Researcher: A methionine sits on a strand of our target, just ahead of a loop with two consecutive prolines. The protein is the FeoA domain protein from Candidatus Methanollivieraceae, possibly just one domain of it, and the binder is a nanobody, numbered sequentially rather than by an antibody scheme.

The target is: MTSLNDVEPETTMIVDRIEGDIVIKANLNMVGIFEGVELTVVDTMAPPSKRELYVTTKIGEELVTIGRGLAGKILVS

The starting design is: QVQLQESGGGLVQPGGSLRLSCAASGSTDSILRMGWYRQDPGKGRELVALIRGRGRTRYAGSVKGRFTISRDNAKNTVYLEMSSLKPEDTAVYYCNAIVADSSDFGVQFWGQGTQVTVSS

A model of the two together, with the target as the first chain:
Amino acid sequence: MTSLNDVEPETTMIVDRIEGDIVIKANLNMVGIFEGVELTVVDTMAPPSKRELYVTTKIGEELVTIGRGLAGKILVS
Amino acid sequence: QVQLQESGGGLVQPGGSLRLSCAASGSTDSILRMGWYRQDPGKGRELVALIRGRGRTRYAGSVKGRFTISRDNAKNTVYLEMSSLKPEDTAVYYCNAIVADSSDFGVQFWGQGTQVTVSS
């Protein structure tokens, strides 16, 4: 089980657990991220002159871009 | 807050070449990544190529070695150079930009699409 932040691009994983309070979980659920969902990391990215701050995943046919802080609360396998 | 305008699509014979352009306007300083996706009728959009703000690129396996994505920062424009085109490259090509919206989420913007048809 690892953090979504540590997943290499083009890797498909399943969400095992979401850390955080009910608000964090609700916000992630609204974009299709919940325990058991399959997602594929597309890329990681940052604004110019900053380190990597975001990850983009594909869930079904939808793309979801998530900040690194929030992605770190998503544990996958 | 970001507008994307594609151009350069058209009809071409197998083995031919095309260059797509995507001009970005609006609040372009917040763009994290630009890229190209393509869509066949009745299917989902698939990744073709990405270019990040630091210039690093990624390509779908099916186009690697044949397509090149590049950026002209002075014009806020991203290009897709397509060569050795095949009938299976026929699709509507969409420009995509991801913009930082908050510390938690990014927002995606899409162009209207440009048709590429590879047929003899």

Modeller: The structures are modelled, so every effect on binding is a prediction, not a measurement. The starting design has no reliable placement on the target.

Researcher: The first step is G106→F, in the binder's CDR3. What happens?

Modeller: The predicted effect is negative. A flexible glycine gives way to a bulky ring, but neither version docks convincingly, so contacts cannot explain it.

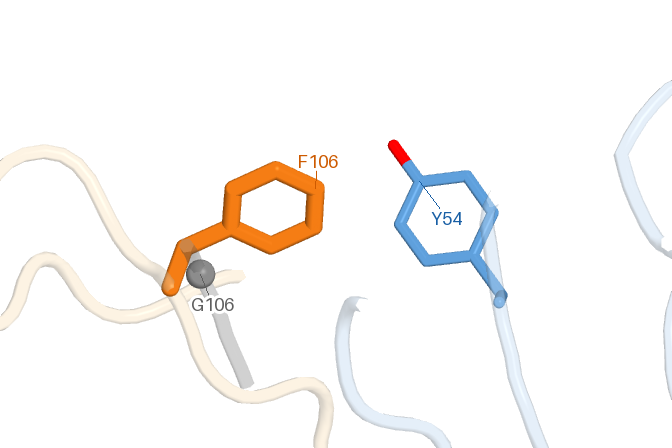
G106→F near target Y54, with the old binder overlaid on the new pose; in close-ups, old side chains are gray, new ones orange and target residues blue. Here and below, any dashes link polar atoms that lie close in one sampled model; a bond that most other predictions lack is treated as absent in the text.

Researcher: And D104→M, in the same loop?

Modeller: It scores below the start. A negative charge becomes a flexible hydrophobic chain, and the placement stays uncertain.

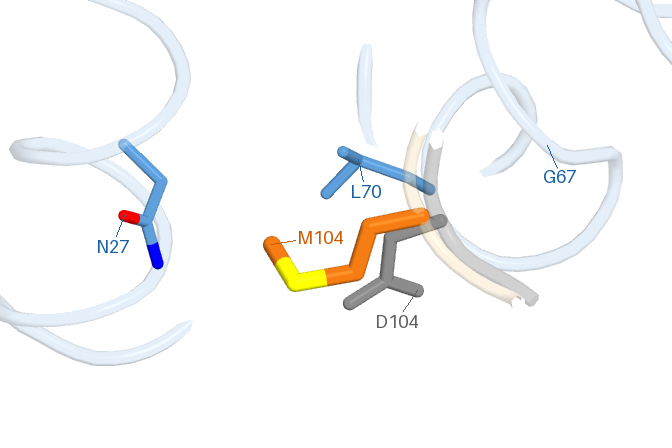
D104→M with target N27, G67 and L70.

Researcher: What about R33→Y + S102→T, in CDR1 and CDR3?

Modeller: Predicted affinity is lower. One substitution trades a charge for a ring and the other adds a methyl group, but without a dependable complex I cannot separate their effects.

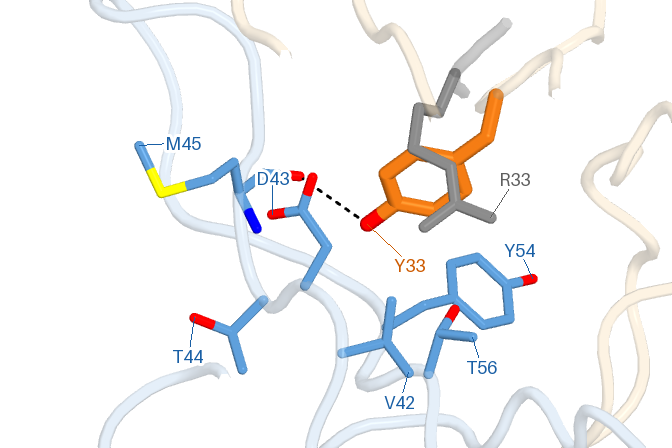
R33→Y with target V42, D43, T44, M45, Y54 and T56.

Researcher: How does G106→L fare?

Modeller: It is inferior by the score, and again has no settled position. Both large side chains tried here lose to glycine, which may mean the loop needs its compactness or backbone freedom.

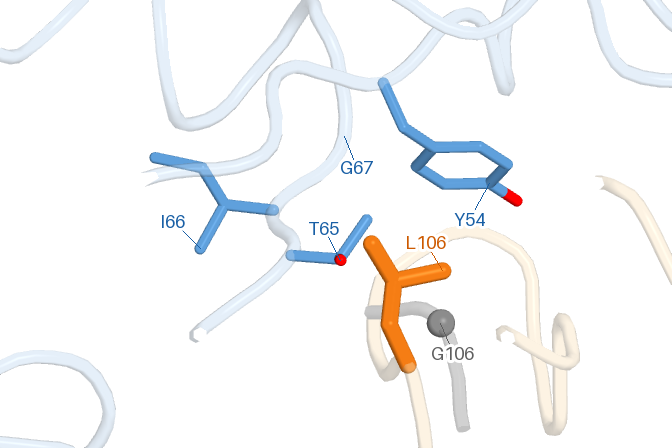
G106→L with target Y54, T65, I66 and G67.

Researcher: Next is R52→M + Q108→E, in CDR2 and CDR3.

Modeller: The pair is expected to reduce affinity. Both substitutions make the binder's net charge more negative, though no trustworthy interface links that to the result.

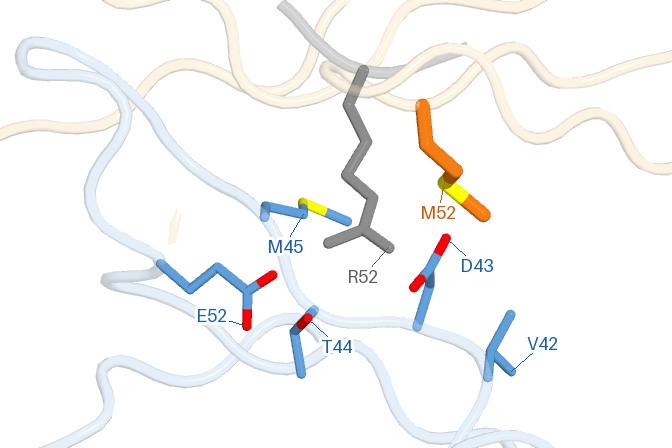
R52→M with target V42, D43, T44, M45 and E52.

Researcher: What does R58→Y do in CDR2?

Modeller: It scores below the start. Tyrosine cannot form arginine's salt bridges, but the docking is too uncertain to identify a lost partner.

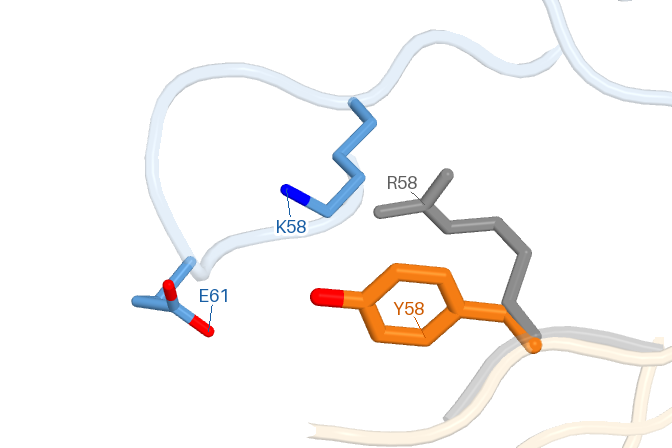
R58→Y with target K58 and E61, the old binder overlaid on the new pose.

Researcher: And F105→T, in CDR3?

Modeller: The predicted effect is negative. Small, polar threonine offers much less hydrophobic surface than phenylalanine. That could matter, although the binder's position remains unresolved.

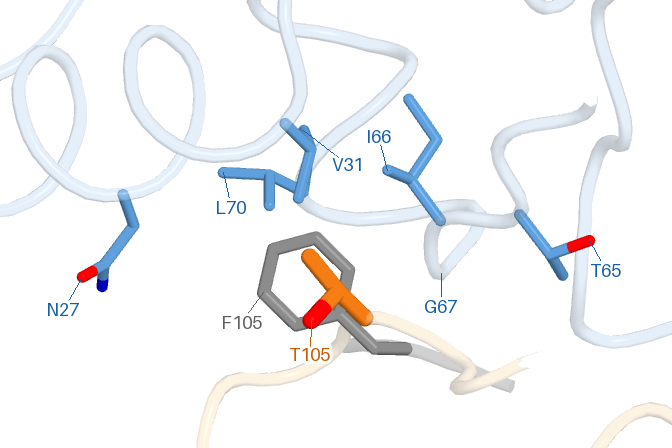
F105→T with target N27, V31, T65, I66, G67 and L70.

Researcher: What about L50→F + D104→E, in CDR2 and CDR3?

Modeller: Predicted affinity is lower. Each side chain grows while keeping its hydrophobic or acidic character, and no reliable contacts explain the loss. The start is still the best design so far.

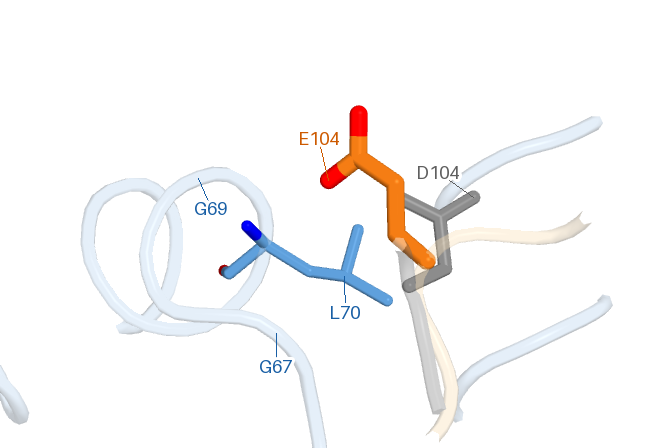
D104→E with target G67, G69 and L70.

Researcher: Now R33→Y + G53→V, in CDR1 and CDR2.

Modeller: This is expected to enhance affinity, and it becomes the best design so far. The binder now has a credible placement, with Y33 resting against target M45 and T56, and V53 against target M45 and P48.

M45 is the methionine you mentioned. A ring and a branched hydrophobic group plausibly cover it better than a charged arginine and a glycine with no side chain. Neither substitution earns the credit alone, and R33→Y was also part of a pair that scored below the start.

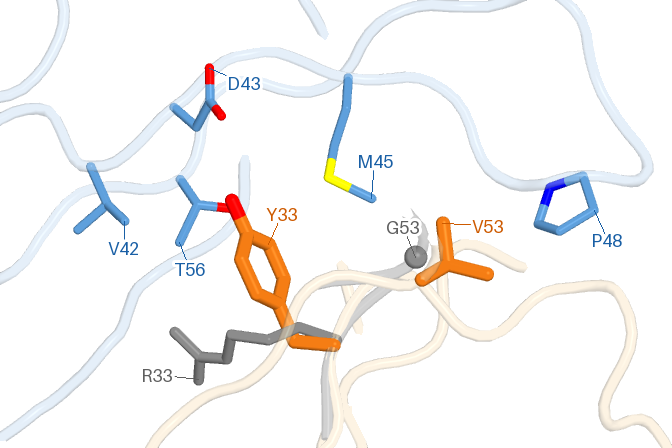
R33→Y + G53→V with target V42, D43, M45, P48 and T56, the old binder overlaid on the new pose.

Researcher: On that background, what does Q108→H do?

Modeller: It scores above the best design so far and is carried forward. The binder's CDR3 glutamine already makes a hydrogen bond to the backbone of target L63. Histidine keeps that bond and also lies against the leucine, so the gain probably comes from a ring that can do both jobs.

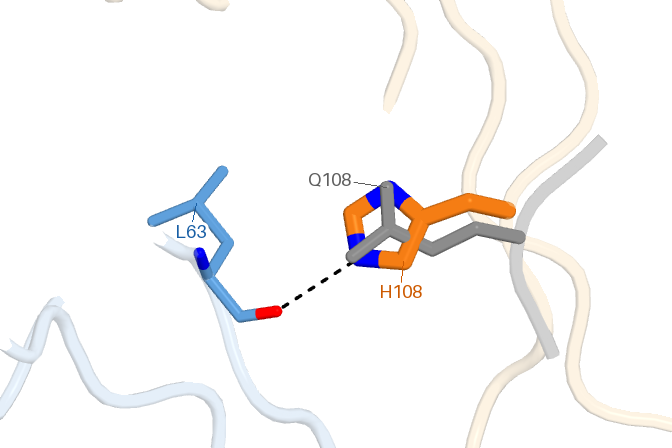
Q108→H with target L63.

Researcher: What about S102→T by itself?

Modeller: Predicted affinity is essentially unchanged, so it is not kept. The binder's serine only grazes target K50, E52 and Y54, and threonine grazes just K50. The extra methyl group seems to find nothing useful to cover.

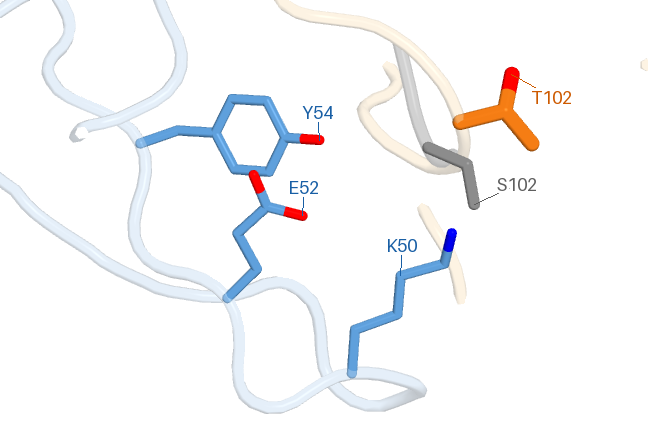
S102→T with target K50, E52 and Y54.

Researcher: And A100→S + G106→A, both in CDR3?

Modeller: The predicted effect is strongly negative. Beforehand, binder A100 nestles against target P47 and Y54, and binder G106 forms a backbone-to-backbone hydrogen bond with target T65. Afterwards, the binder has no reliable placement.

Serine may be too polar for a spot between proline and tyrosine rings, while even a methyl group at 106 may disturb the close approach of the backbones. The latter fits the earlier phenylalanine and leucine results, but either substitution could be responsible.

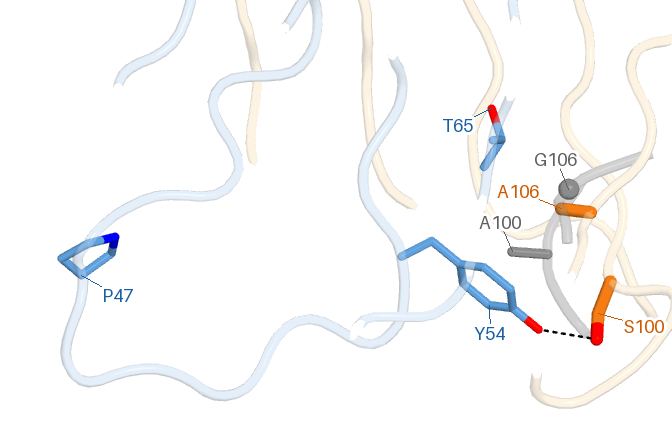
A100→S + G106→A with target P47, Y54 and T65.

Researcher: Next comes S30→D + D101→E, in CDR1 and CDR3.

Modeller: The pair is superior by the score, and both are kept. Binder D30 makes a hydrogen bond to target S49, as the serine did. At 101, aspartate brushes target K50 and Y54, whereas glutamate has no consistent contact. Elsewhere, binder R58 is no longer close to the like charge of target K58.

A carboxylate may be a better acceptor for S49, or the reduced repulsion may help. The contacts do not settle which.

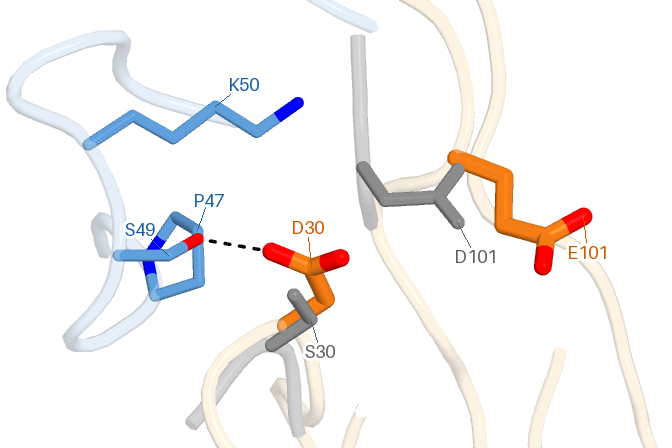
S30→D + D101→E with target P47, S49 and K50.

Researcher: What happens with S102→T + S103→P in CDR3?

Modeller: Predicted affinity is higher, making this the best design so far. Binder residue 102 has a backbone hydrogen bond to target Y54 both before and after. At 103, serine lightly touches target E52, Y54 and G67, and proline only the last two.

With no new contact to explain the gain, proline may be stiffening the loop in a useful shape. S102→T alone made little difference, which points toward the proline, but that was on an earlier background.

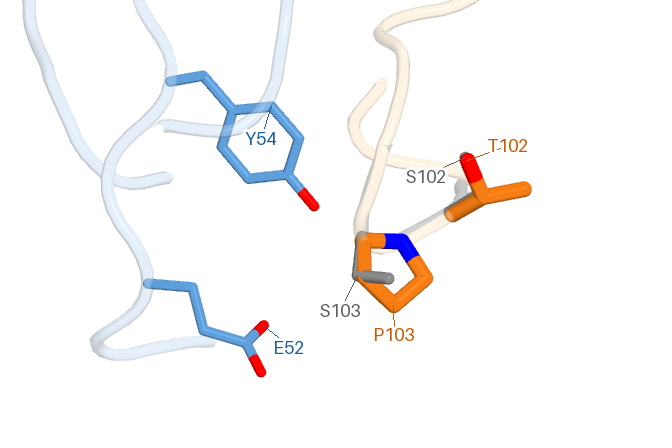
S102→T + S103→P with target E52 and Y54.

Researcher: How does L32→F do in CDR1?

Modeller: It scores below the best design so far. The binder's leucine fits against target M45, A46, P47 and Y54. Phenylalanine loses A46 and reaches T65 instead. Binder V53 also loses its contact with M45, binder I98 loses T65, and binder A100 trades a backbone hydrogen bond to target K50 for simple packing.

The larger ring seems to unsettle its neighbours in a space that leucine already fills, so leucine stays.

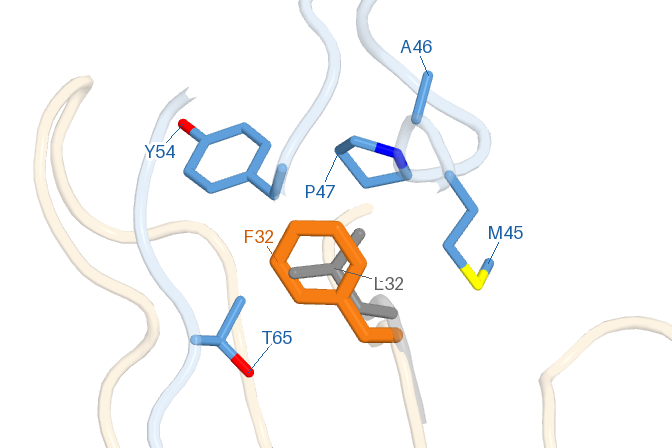
L32→F with target M45, A46, P47, Y54 and T65.

Researcher: And I98→L, in CDR3?

Modeller: It is expected to reduce affinity sharply. The binder's isoleucine touches both L63 and T65 on the target, while leucine keeps only T65, and the whole binder shifts. Binder Y33 gains a hydrogen bond to target T56, Y37 meets target L63, and R45 gains a backbone hydrogen bond with target K58. However, binder D29 and D30 lose their hydrogen bonds to target S49.

The two side chains are the same size, so the branch point probably matters. Isoleucine branches next to the backbone and may seat the binder so that CDR1 can reach the target's loop.

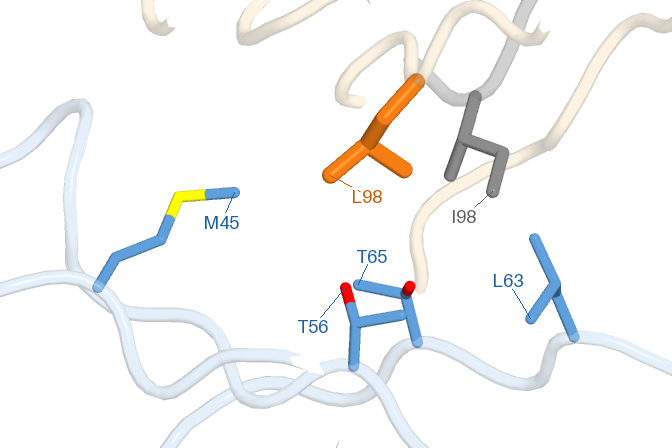
I98→L with target M45, T56, L63 and T65.

Researcher: What about L50→Q + R58→I, both in CDR2?

Modeller: The pair is far inferior by the score. Binder L50 lies against target L63, which glutamine hardly reaches, and binder I98 loses its contact with L63 too. Binder R58 has a salt bridge with target E10, whereas isoleucine merely skims target V42. A new hydrogen bond from binder Y33 to target T56 does not compensate.

A hydrophobic contact and a charge pair weaken or vanish together, and I cannot apportion the loss between them.

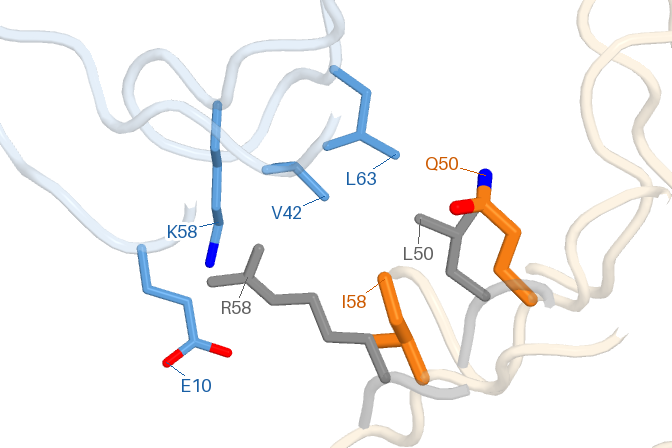
L50→Q + R58→I with target E10, V42, K58 and L63.

Researcher: And R52→S, in CDR2?

Modeller: The predicted effect is positive, and the substitution is kept. The binder's arginine rests against target D43 and M45 and forms a salt bridge with D43. Serine retains only the M45 contact, so the contacts alone do not explain the gain.

Binder R56 pairs with D43 in the resulting design, so R52 may be redundant, and a small residue may ease crowding among the arginines of CDR2. Removing the charge is not necessarily enough, since the earlier pair containing R52→M scored below the start.

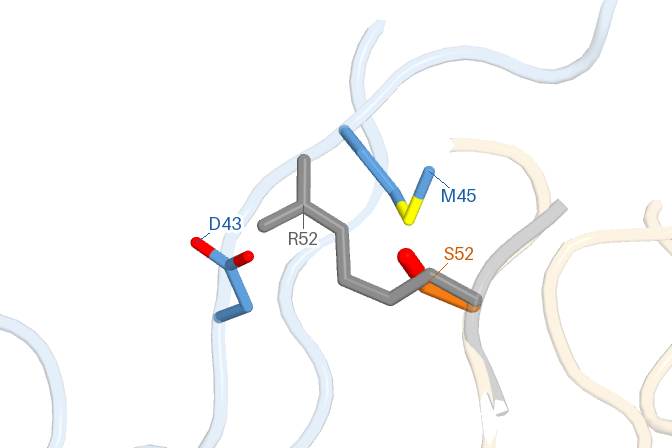
R52→S with target D43 and M45.

Researcher: Which design comes out best overall?

Modeller: That last one, which carries S30→D + R33→Y + R52→S + G53→V + D101→E + S102→T + S103→P + Q108→H. It scores far above the start and has a confidently modelled interface.

Its sequence is: QVQLQESGGGLVQPGGSLRLSCAASGSTDDILYMGWYRQDPGKGRELVALISVRGRTRYAGSVKGRFTISRDNAKNTVYLEMSSLKPEDTAVYYCNAIVAETPDFGVHFWGQGTQVTVSS

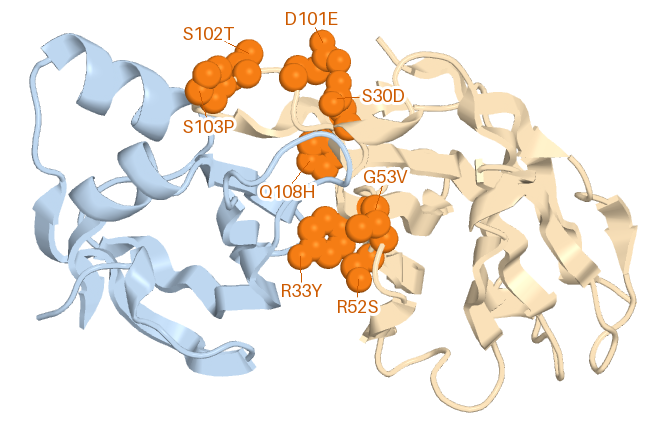
The final complex, with the target pale blue, the binder pale orange and the side chains that differ from the start shown as orange spheres.

Researcher: So what does this target want from a binder?

Modeller: The predictions favor a close, largely hydrophobic cover over target M45 and the neighbouring prolines. Binder L32, Y33 and V53 supply it, with S52 and R54 also touching the methionine, and little A100 tucked against target P47 and Y54. Target L63 is another focus, met by binder L47, L50 and I98, and by H108, whose ring combines packing with a hydrogen bond. Binder F105 lays its aromatic ring on the target's helical residues N27, L28, V31 and L70.

Polar contacts appear to hold these patches in register. Binder D29 and D30 bond to target S49, the backbones of binder D104 and G106 pair with those of target G67 and T65, and binder R56 and R58 form salt bridges with target D43 and E10.

The predictions favor a small residue at binder position 52, glycine at 106 and probably proline at 103. They argue against a bulkier ring at 32, leucine in place of isoleucine at 98, and giving up the hydrophobic residue at 50 together with the positive charge at 58. On this target, precise shape appears to count for more than added bulk or an extra salt bridge.